User: The target is an FAD-dependent pyridine nucleotide-disulfide oxidoreductase from Streptosporangiaceae, possibly just one domain of it, and the binder is a nanobody.

Target sequence: MAVVERDDVRRLLESPAPDATLVLVEGRCEVVPGDAADGLVIASRRDLEDEVGGEDLDDGQLGRLADRLDSVVRDLGA

Starting nanobody: EVQLVESGGGVVQPGRSLRLSCAASGFSVRVYIMHWVRQAPGKGLEWIGNIETEGDTNYNPSLKSLVTISRDDSTNTLYLQMNSLRAEDTAIYYCARESMLTGELDYWGKGTLVTVSS

What is the site like?

Reply: It is mostly helical, with a short strand and a loop, and it mixes acidic, basic and hydrophobic side chains. All structures and effects on binding described here come from computation rather than experiment. Numbering runs sequentially along each chain, without an antibody scheme. Each step makes substitutions in the binder and is compared with the reference, the best design so far.

User: What happens with histidine in place of Tyr32 and phenylalanine in place of Leu101?

Reply: The design ranks far lower, so both are dropped. In the reference, Tyr32 in CDR1 hydrogen-bonds to the backbone of target Asp47, while Leu101 in CDR3 rests against target Glu51, Gln61 and Leu65. The variant cannot be placed reliably, and neither substitution can be blamed alone.

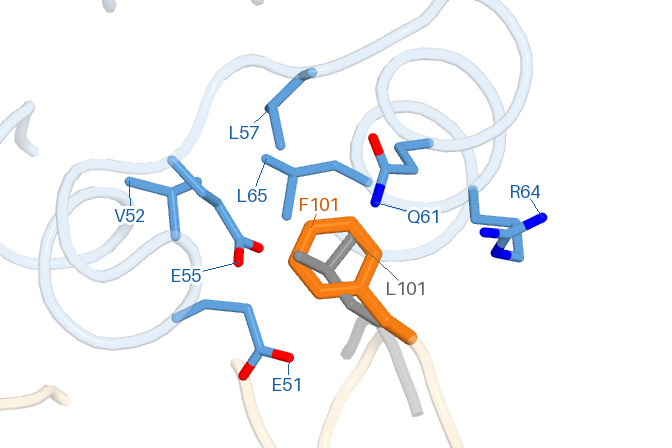
Phenylalanine in place of Leu101, with the old side chain gray, the new one orange, and target residues including Glu51, Gln61 and Leu65 blue. The close-ups each come from a single predicted structure, whose polar contacts are dashed; the discussion ignores those that don't recur across predictions.

User: And arginine in place of Tyr32?

Reply: This variant is much less likely to bind, by the model, and the starting design remains the reference. Arginine might seem suited to the target's acidic Asp47 and Glu51, but no dependable structure emerges to explain the result.

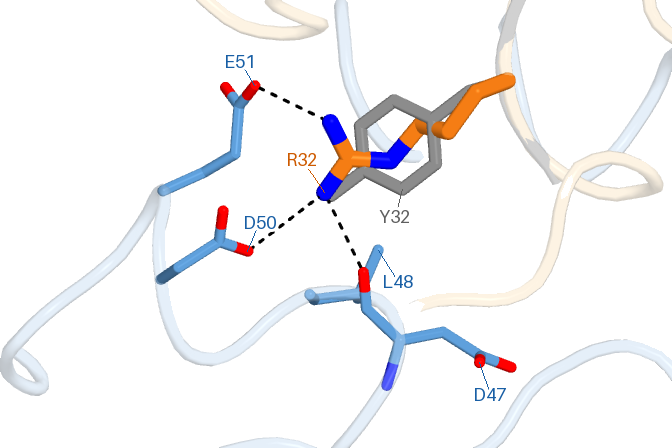
Arginine in place of Tyr32, near target Asp47, Asp50 and Glu51.

User: What about serine in place of Glu54?

Reply: It ranks higher and becomes the reference. Glu54 in CDR2 has a hydrogen bond to target Ser71 and a salt bridge to Arg74, whereas serine only grazes target Asp75. That aspartate also loses its salt bridge with binder Arg71 and its closeness to binder Asp73. Less crowding of negative charges may outweigh the lost bonds.

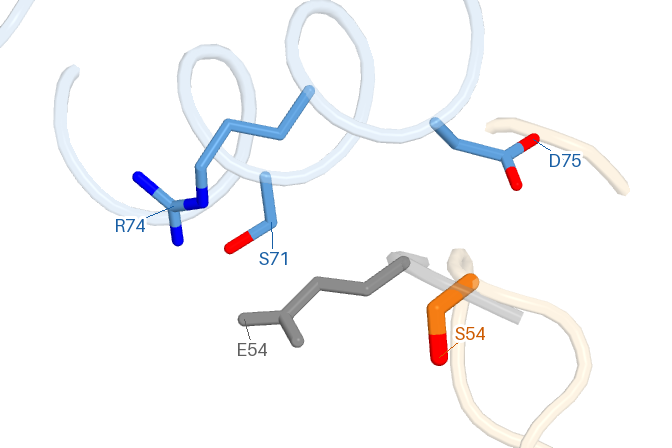
Serine in place of Glu54, near target Ser71, Arg74 and Asp75.

User: Suppose a step puts arginine in place of Tyr32, asparagine in place of Ser99 and leucine in place of Gly103.

Reply: Together they are predicted to stabilize the complex, and all are carried forward. The binder shifts, and Arg32 forms salt bridges with target Asp47 and Glu51. Asn99 hydrogen-bonds to the backbone of Glu51, where serine bonds to the side chain, and Leu103 reaches target Arg68, which glycine does not. Binder Arg97 also pairs with Asp47, while binder Ser28 lets go of it. Since Arg32 alone ranks far lower, its value seems to depend on the accompanying substitutions.

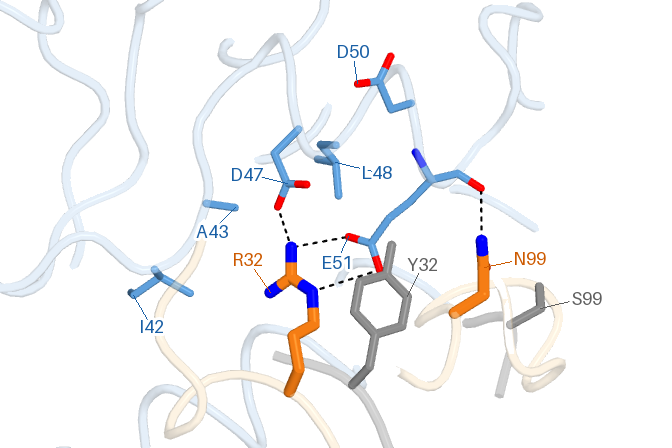
Arginine in place of Tyr32 and asparagine in place of Ser99, near target Asp47 and Glu51.

User: How does asparagine in place of Tyr107 fare?

Reply: It is expected to be a weaker binder and is not kept. Tyr107 in CDR3 only brushes target Asp50, and asparagine has no lasting contact. So small a difference does not readily explain the drop.

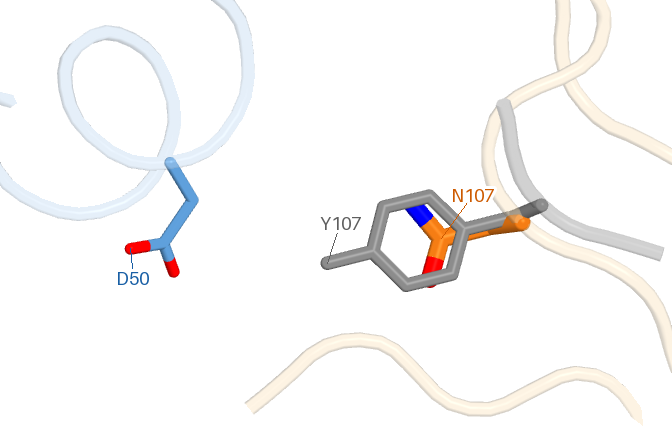
Asparagine in place of Tyr107, near target Asp50.

User: And asparagine in place of Ser54?

Reply: This is predicted to destabilize the complex greatly, so serine stays. In the current reference, the backbone of Ser54 hydrogen-bonds to target Asp75, while asparagine merely leans on that residue. With serine also outranking glutamate, a small side chain may let this loop approach more closely.

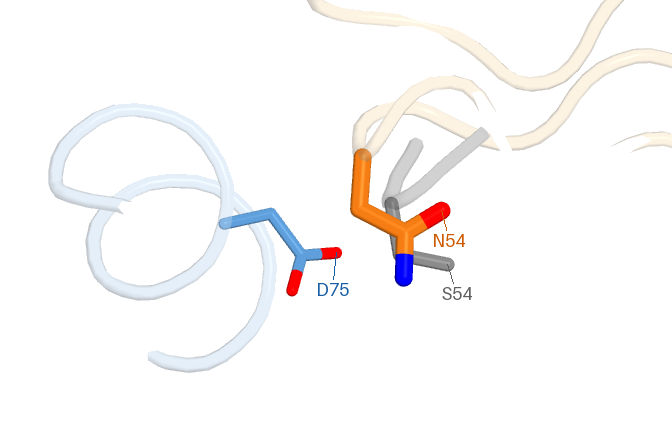
Asparagine in place of Ser54, beside target Asp75.

User: What does aspartate in place of Leu103 do?

Reply: It ranks far lower, and leucine is retained. Aspartate trades leucine's packing against target Arg68 for salt bridges with Arg64 and Arg68. However, the binder moves: its Arg32 and Arg97 lose target Asp47, and its Thr53 loses a hydrogen bond to target Asp75. An attractive local pairing apparently costs more elsewhere than it gains.

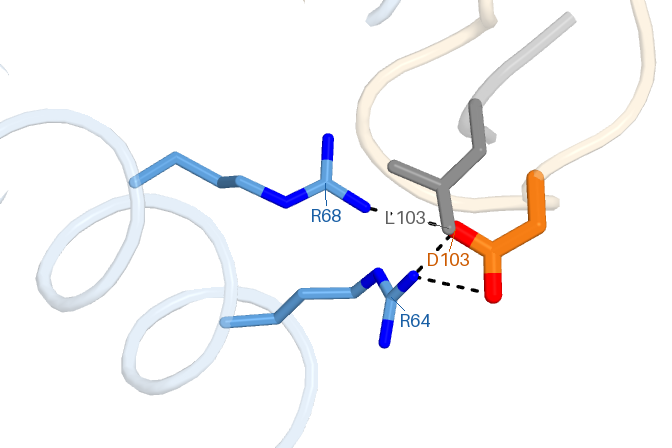
Aspartate in place of Leu103, near target Arg64 and Arg68.

User: What about methionine in place of Arg30, asparagine in place of Arg32 and arginine in place of Ser54?

Reply: By the model, this design is far less likely to bind, and it is set aside. In the reference, Arg30 lies against target Leu40 and Leu76, Arg32 pairs with Asp47 and Glu51, and Ser54 bonds to Asp75. Losing the charge at 32 or adding bulk at 54 could matter, but the variant's placement is too uncertain to tell.

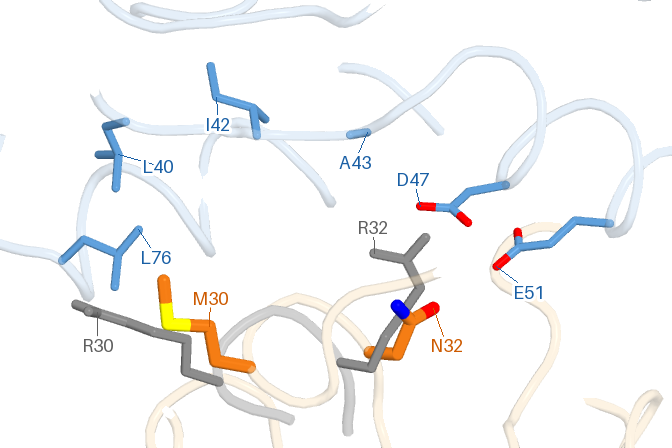
Asparagine in place of Arg32 and methionine in place of Arg30, near target Leu40, Asp47, Glu51 and Leu76.

User: And asparagine in place of Arg30?

Reply: It ranks about the same, so the reference keeps arginine. Asparagine still touches target Leu76 but no longer Leu40. This suggests that position 30 needs neither a positive charge nor a long side chain.

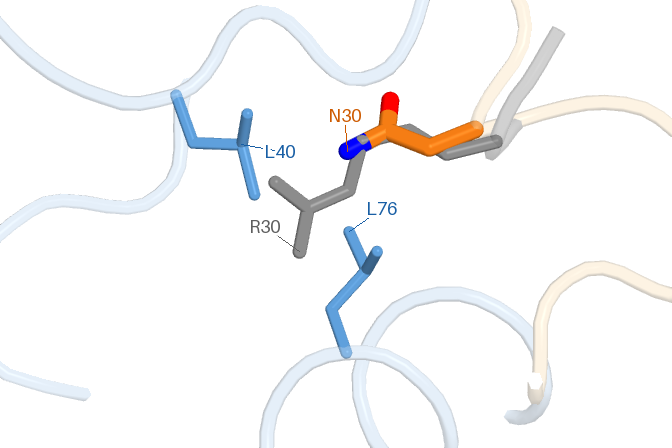
Asparagine in place of Arg30, near target Leu40 and Leu76.

User: What comes of tyrosine in place of Leu101?

Reply: The result is expected to be a stronger binder, and it becomes the reference. Leucine sits against target Val52 and Gln61. Tyrosine keeps Val52, reaches Leu57 and hydrogen-bonds to Glu55 and Gln61, while its backbone bonds to target Arg68. A ring tipped with a hydroxyl seems well matched to this hydrophobic patch with polar neighbors.

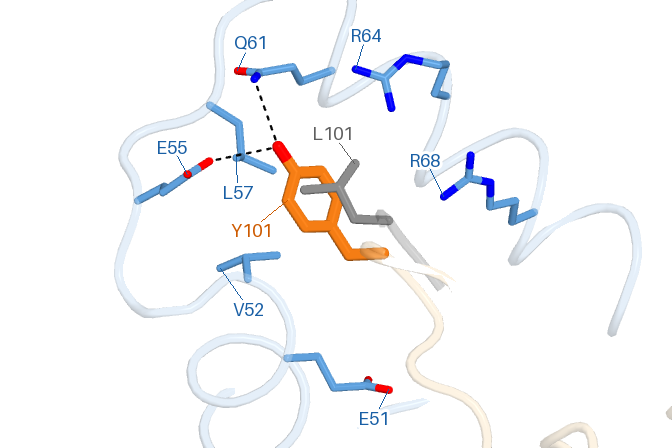
Tyrosine in place of Leu101, among target Val52, Glu55, Leu57 and Gln61.

User: How about threonine in place of Val31, valine in place of Ile33 and leucine in place of Tyr101?

Reply: That combination ranks far lower and is discarded. Val31 contacts target Leu40, Ile42 and Val72, of which the more polar threonine keeps only Val72. Leu101 gives up the hydrogen bonds to target Glu55 and Gln61, and position 33 has no persistent contact either way. The previous step suggests that losing tyrosine contributes, though the other substitutions may too.

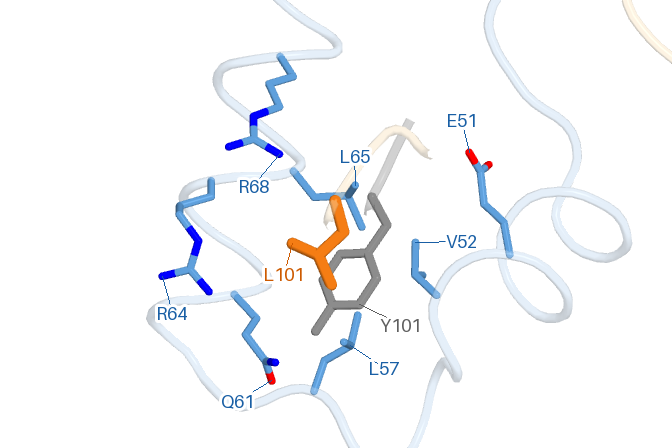
Leucine in place of Tyr101, among target Val52, Leu57, Gln61 and Leu65.

User: And glutamine in place of Glu52?

Reply: The ranking is essentially unchanged, and the reference stands. Neither side chain at this CDR2 position steadily engages the target, which probably explains why removing the charge matters little.

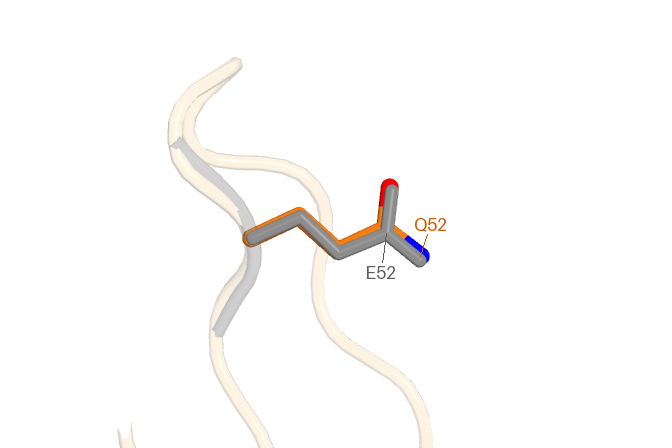
Glutamine in place of Glu52, with no target residue near enough to draw.

User: What if serine goes in place of Asn99 and leucine in place of Tyr101?

Reply: Binding becomes much less likely, by the model, so neither is adopted. The reference uses Asn99 to hold target Glu51 and Tyr101 to reach Glu55 and Gln61, and the variant has no trustworthy placement. Because earlier designs with Leu101 and Asn99 do settle on the target, Asn99 may help support this arrangement, although it is not tested alone.

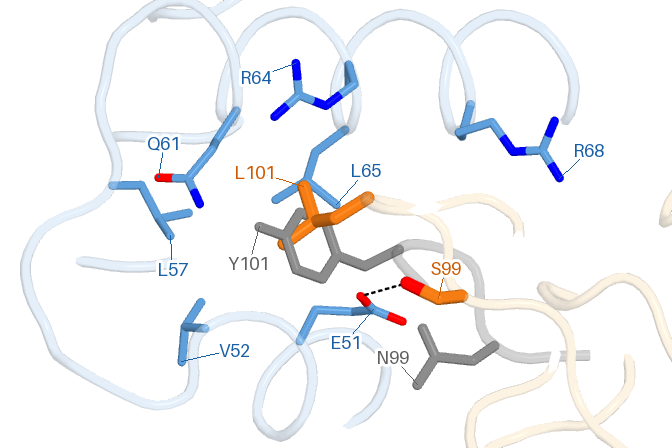
Leucine in place of Tyr101 and serine in place of Asn99, near target Glu51, Val52 and Gln61.

User: What about asparagine in place of Met100?

Reply: It is predicted to destabilize the complex severely, and methionine stays. Met100 nestles against target Arg68 and Leu69, with backbone hydrogen bonds to Glu51 and Arg68. Asparagine bonds to Arg68 through its side chain but loses Leu69, and the backbones of binder positions 100 and 101 both release Arg68. A short polar group likely cannot fill this hydrophobic space.

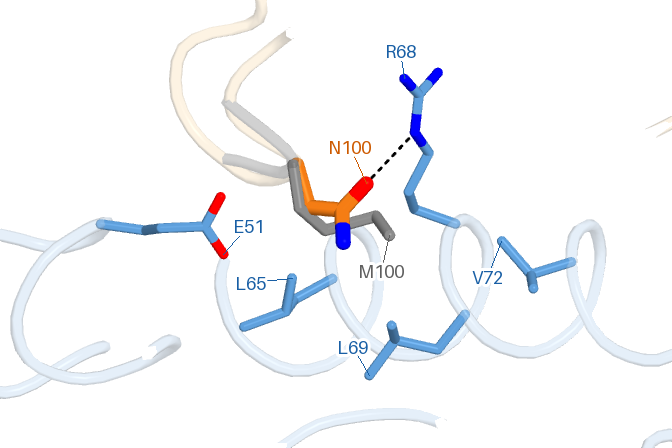
Asparagine in place of Met100, near target Glu51, Leu65, Arg68 and Leu69.

User: And isoleucine in place of Val29 with glycine in place of Asp106?

Reply: The pair ranks higher, and both enter the reference. Asp106 sits close to target Glu51, so glycine plausibly relieves repulsion between like charges. Position 29 makes no stable contact before or after, while binder Met100 gains contact with target Leu48. The share of each substitution is unknown.

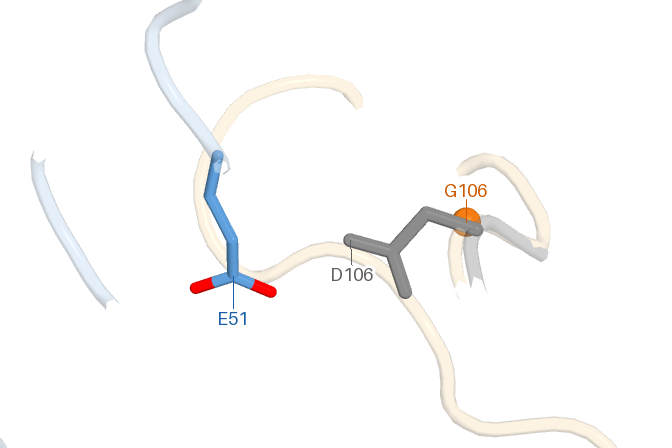
Glycine in place of Asp106, near target Glu51.

User: What happens with phenylalanine in place of Val31, asparagine in place of Arg97 and tyrosine in place of Met100?

Reply: A much weaker binder is expected, so the reference holds. Phe31 touches more hydrophobic target residues than valine, including Leu24, Val41 and Val73. But Asn97 loses arginine's salt bridges to target Asp47 and Glu51, Tyr100 loses methionine's contact with Leu48 and Leu65, and binder Arg32 parts from Asp47. These losses may outweigh the new packing, though no single cause is isolated.

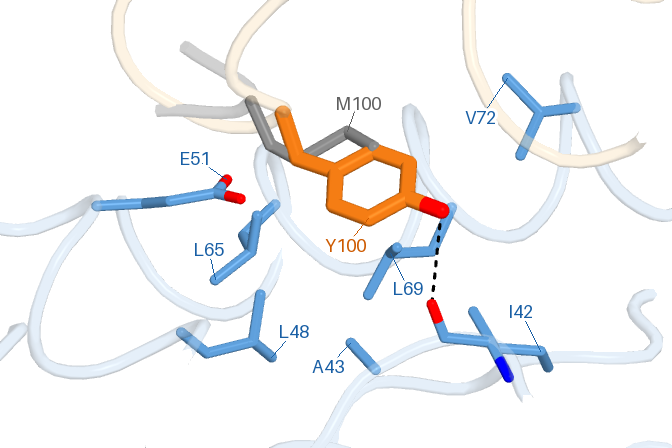
Tyrosine in place of Met100, near target Ile42, Leu48, Leu65 and Leu69.

User: Which design is best overall?

Reply: It is the one carrying Ile29, Arg32, Ser54, Asn99, Tyr101, Leu103 and Gly106. It ranks far higher than the start, and its interface is predicted with confidence.

Final nanobody: EVQLVESGGGVVQPGRSLRLSCAASGFSIRVRIMHWVRQAPGKGLEWIGNIETSGDTNYNPSLKSLVTISRDDSTNTLYLQMNSLRAEDTAIYYCARENMYTLELGYWGKGTLVTVSS

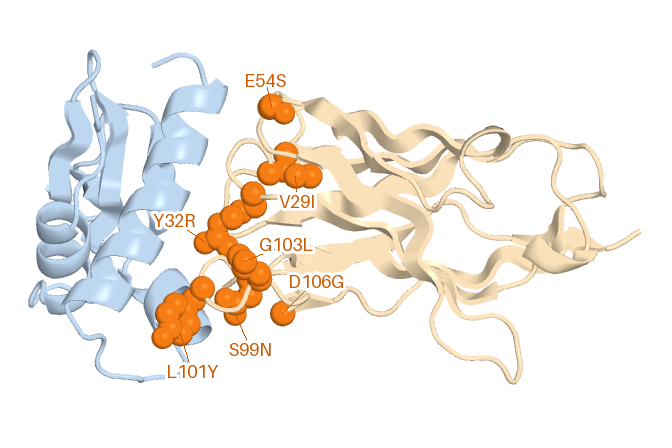
The whole final complex, with the target pale blue, the binder pale orange and side chains that differ from the start as orange spheres.

User: So what does this target want from a binder?

Reply: The predictions favor arginines at binder positions 32 and 97 facing target Asp47 and Glu51, with Arg32 favored only in the company of Asn99 and Leu103. In CDR3, they prefer a flexible hydrophobic methionine at 100 among the target's leucines, tyrosine at 101 to reach target Glu55 and Gln61, and leucine at 103 against target Arg68. Binder Val31 covers target Ile42 and Val72, while binder Thr53 and a small Ser54 hold target Asp75. Binder positions 30 and 52 appear more tolerant.

The predictions disfavor larger side chains at 54, asparagine at 100 or 107, aspartate at 103, and probably a negative charge at 106. New salt bridges or extra packing seem not to pay when they come at the expense of the contacts with target Asp47 and Asp75.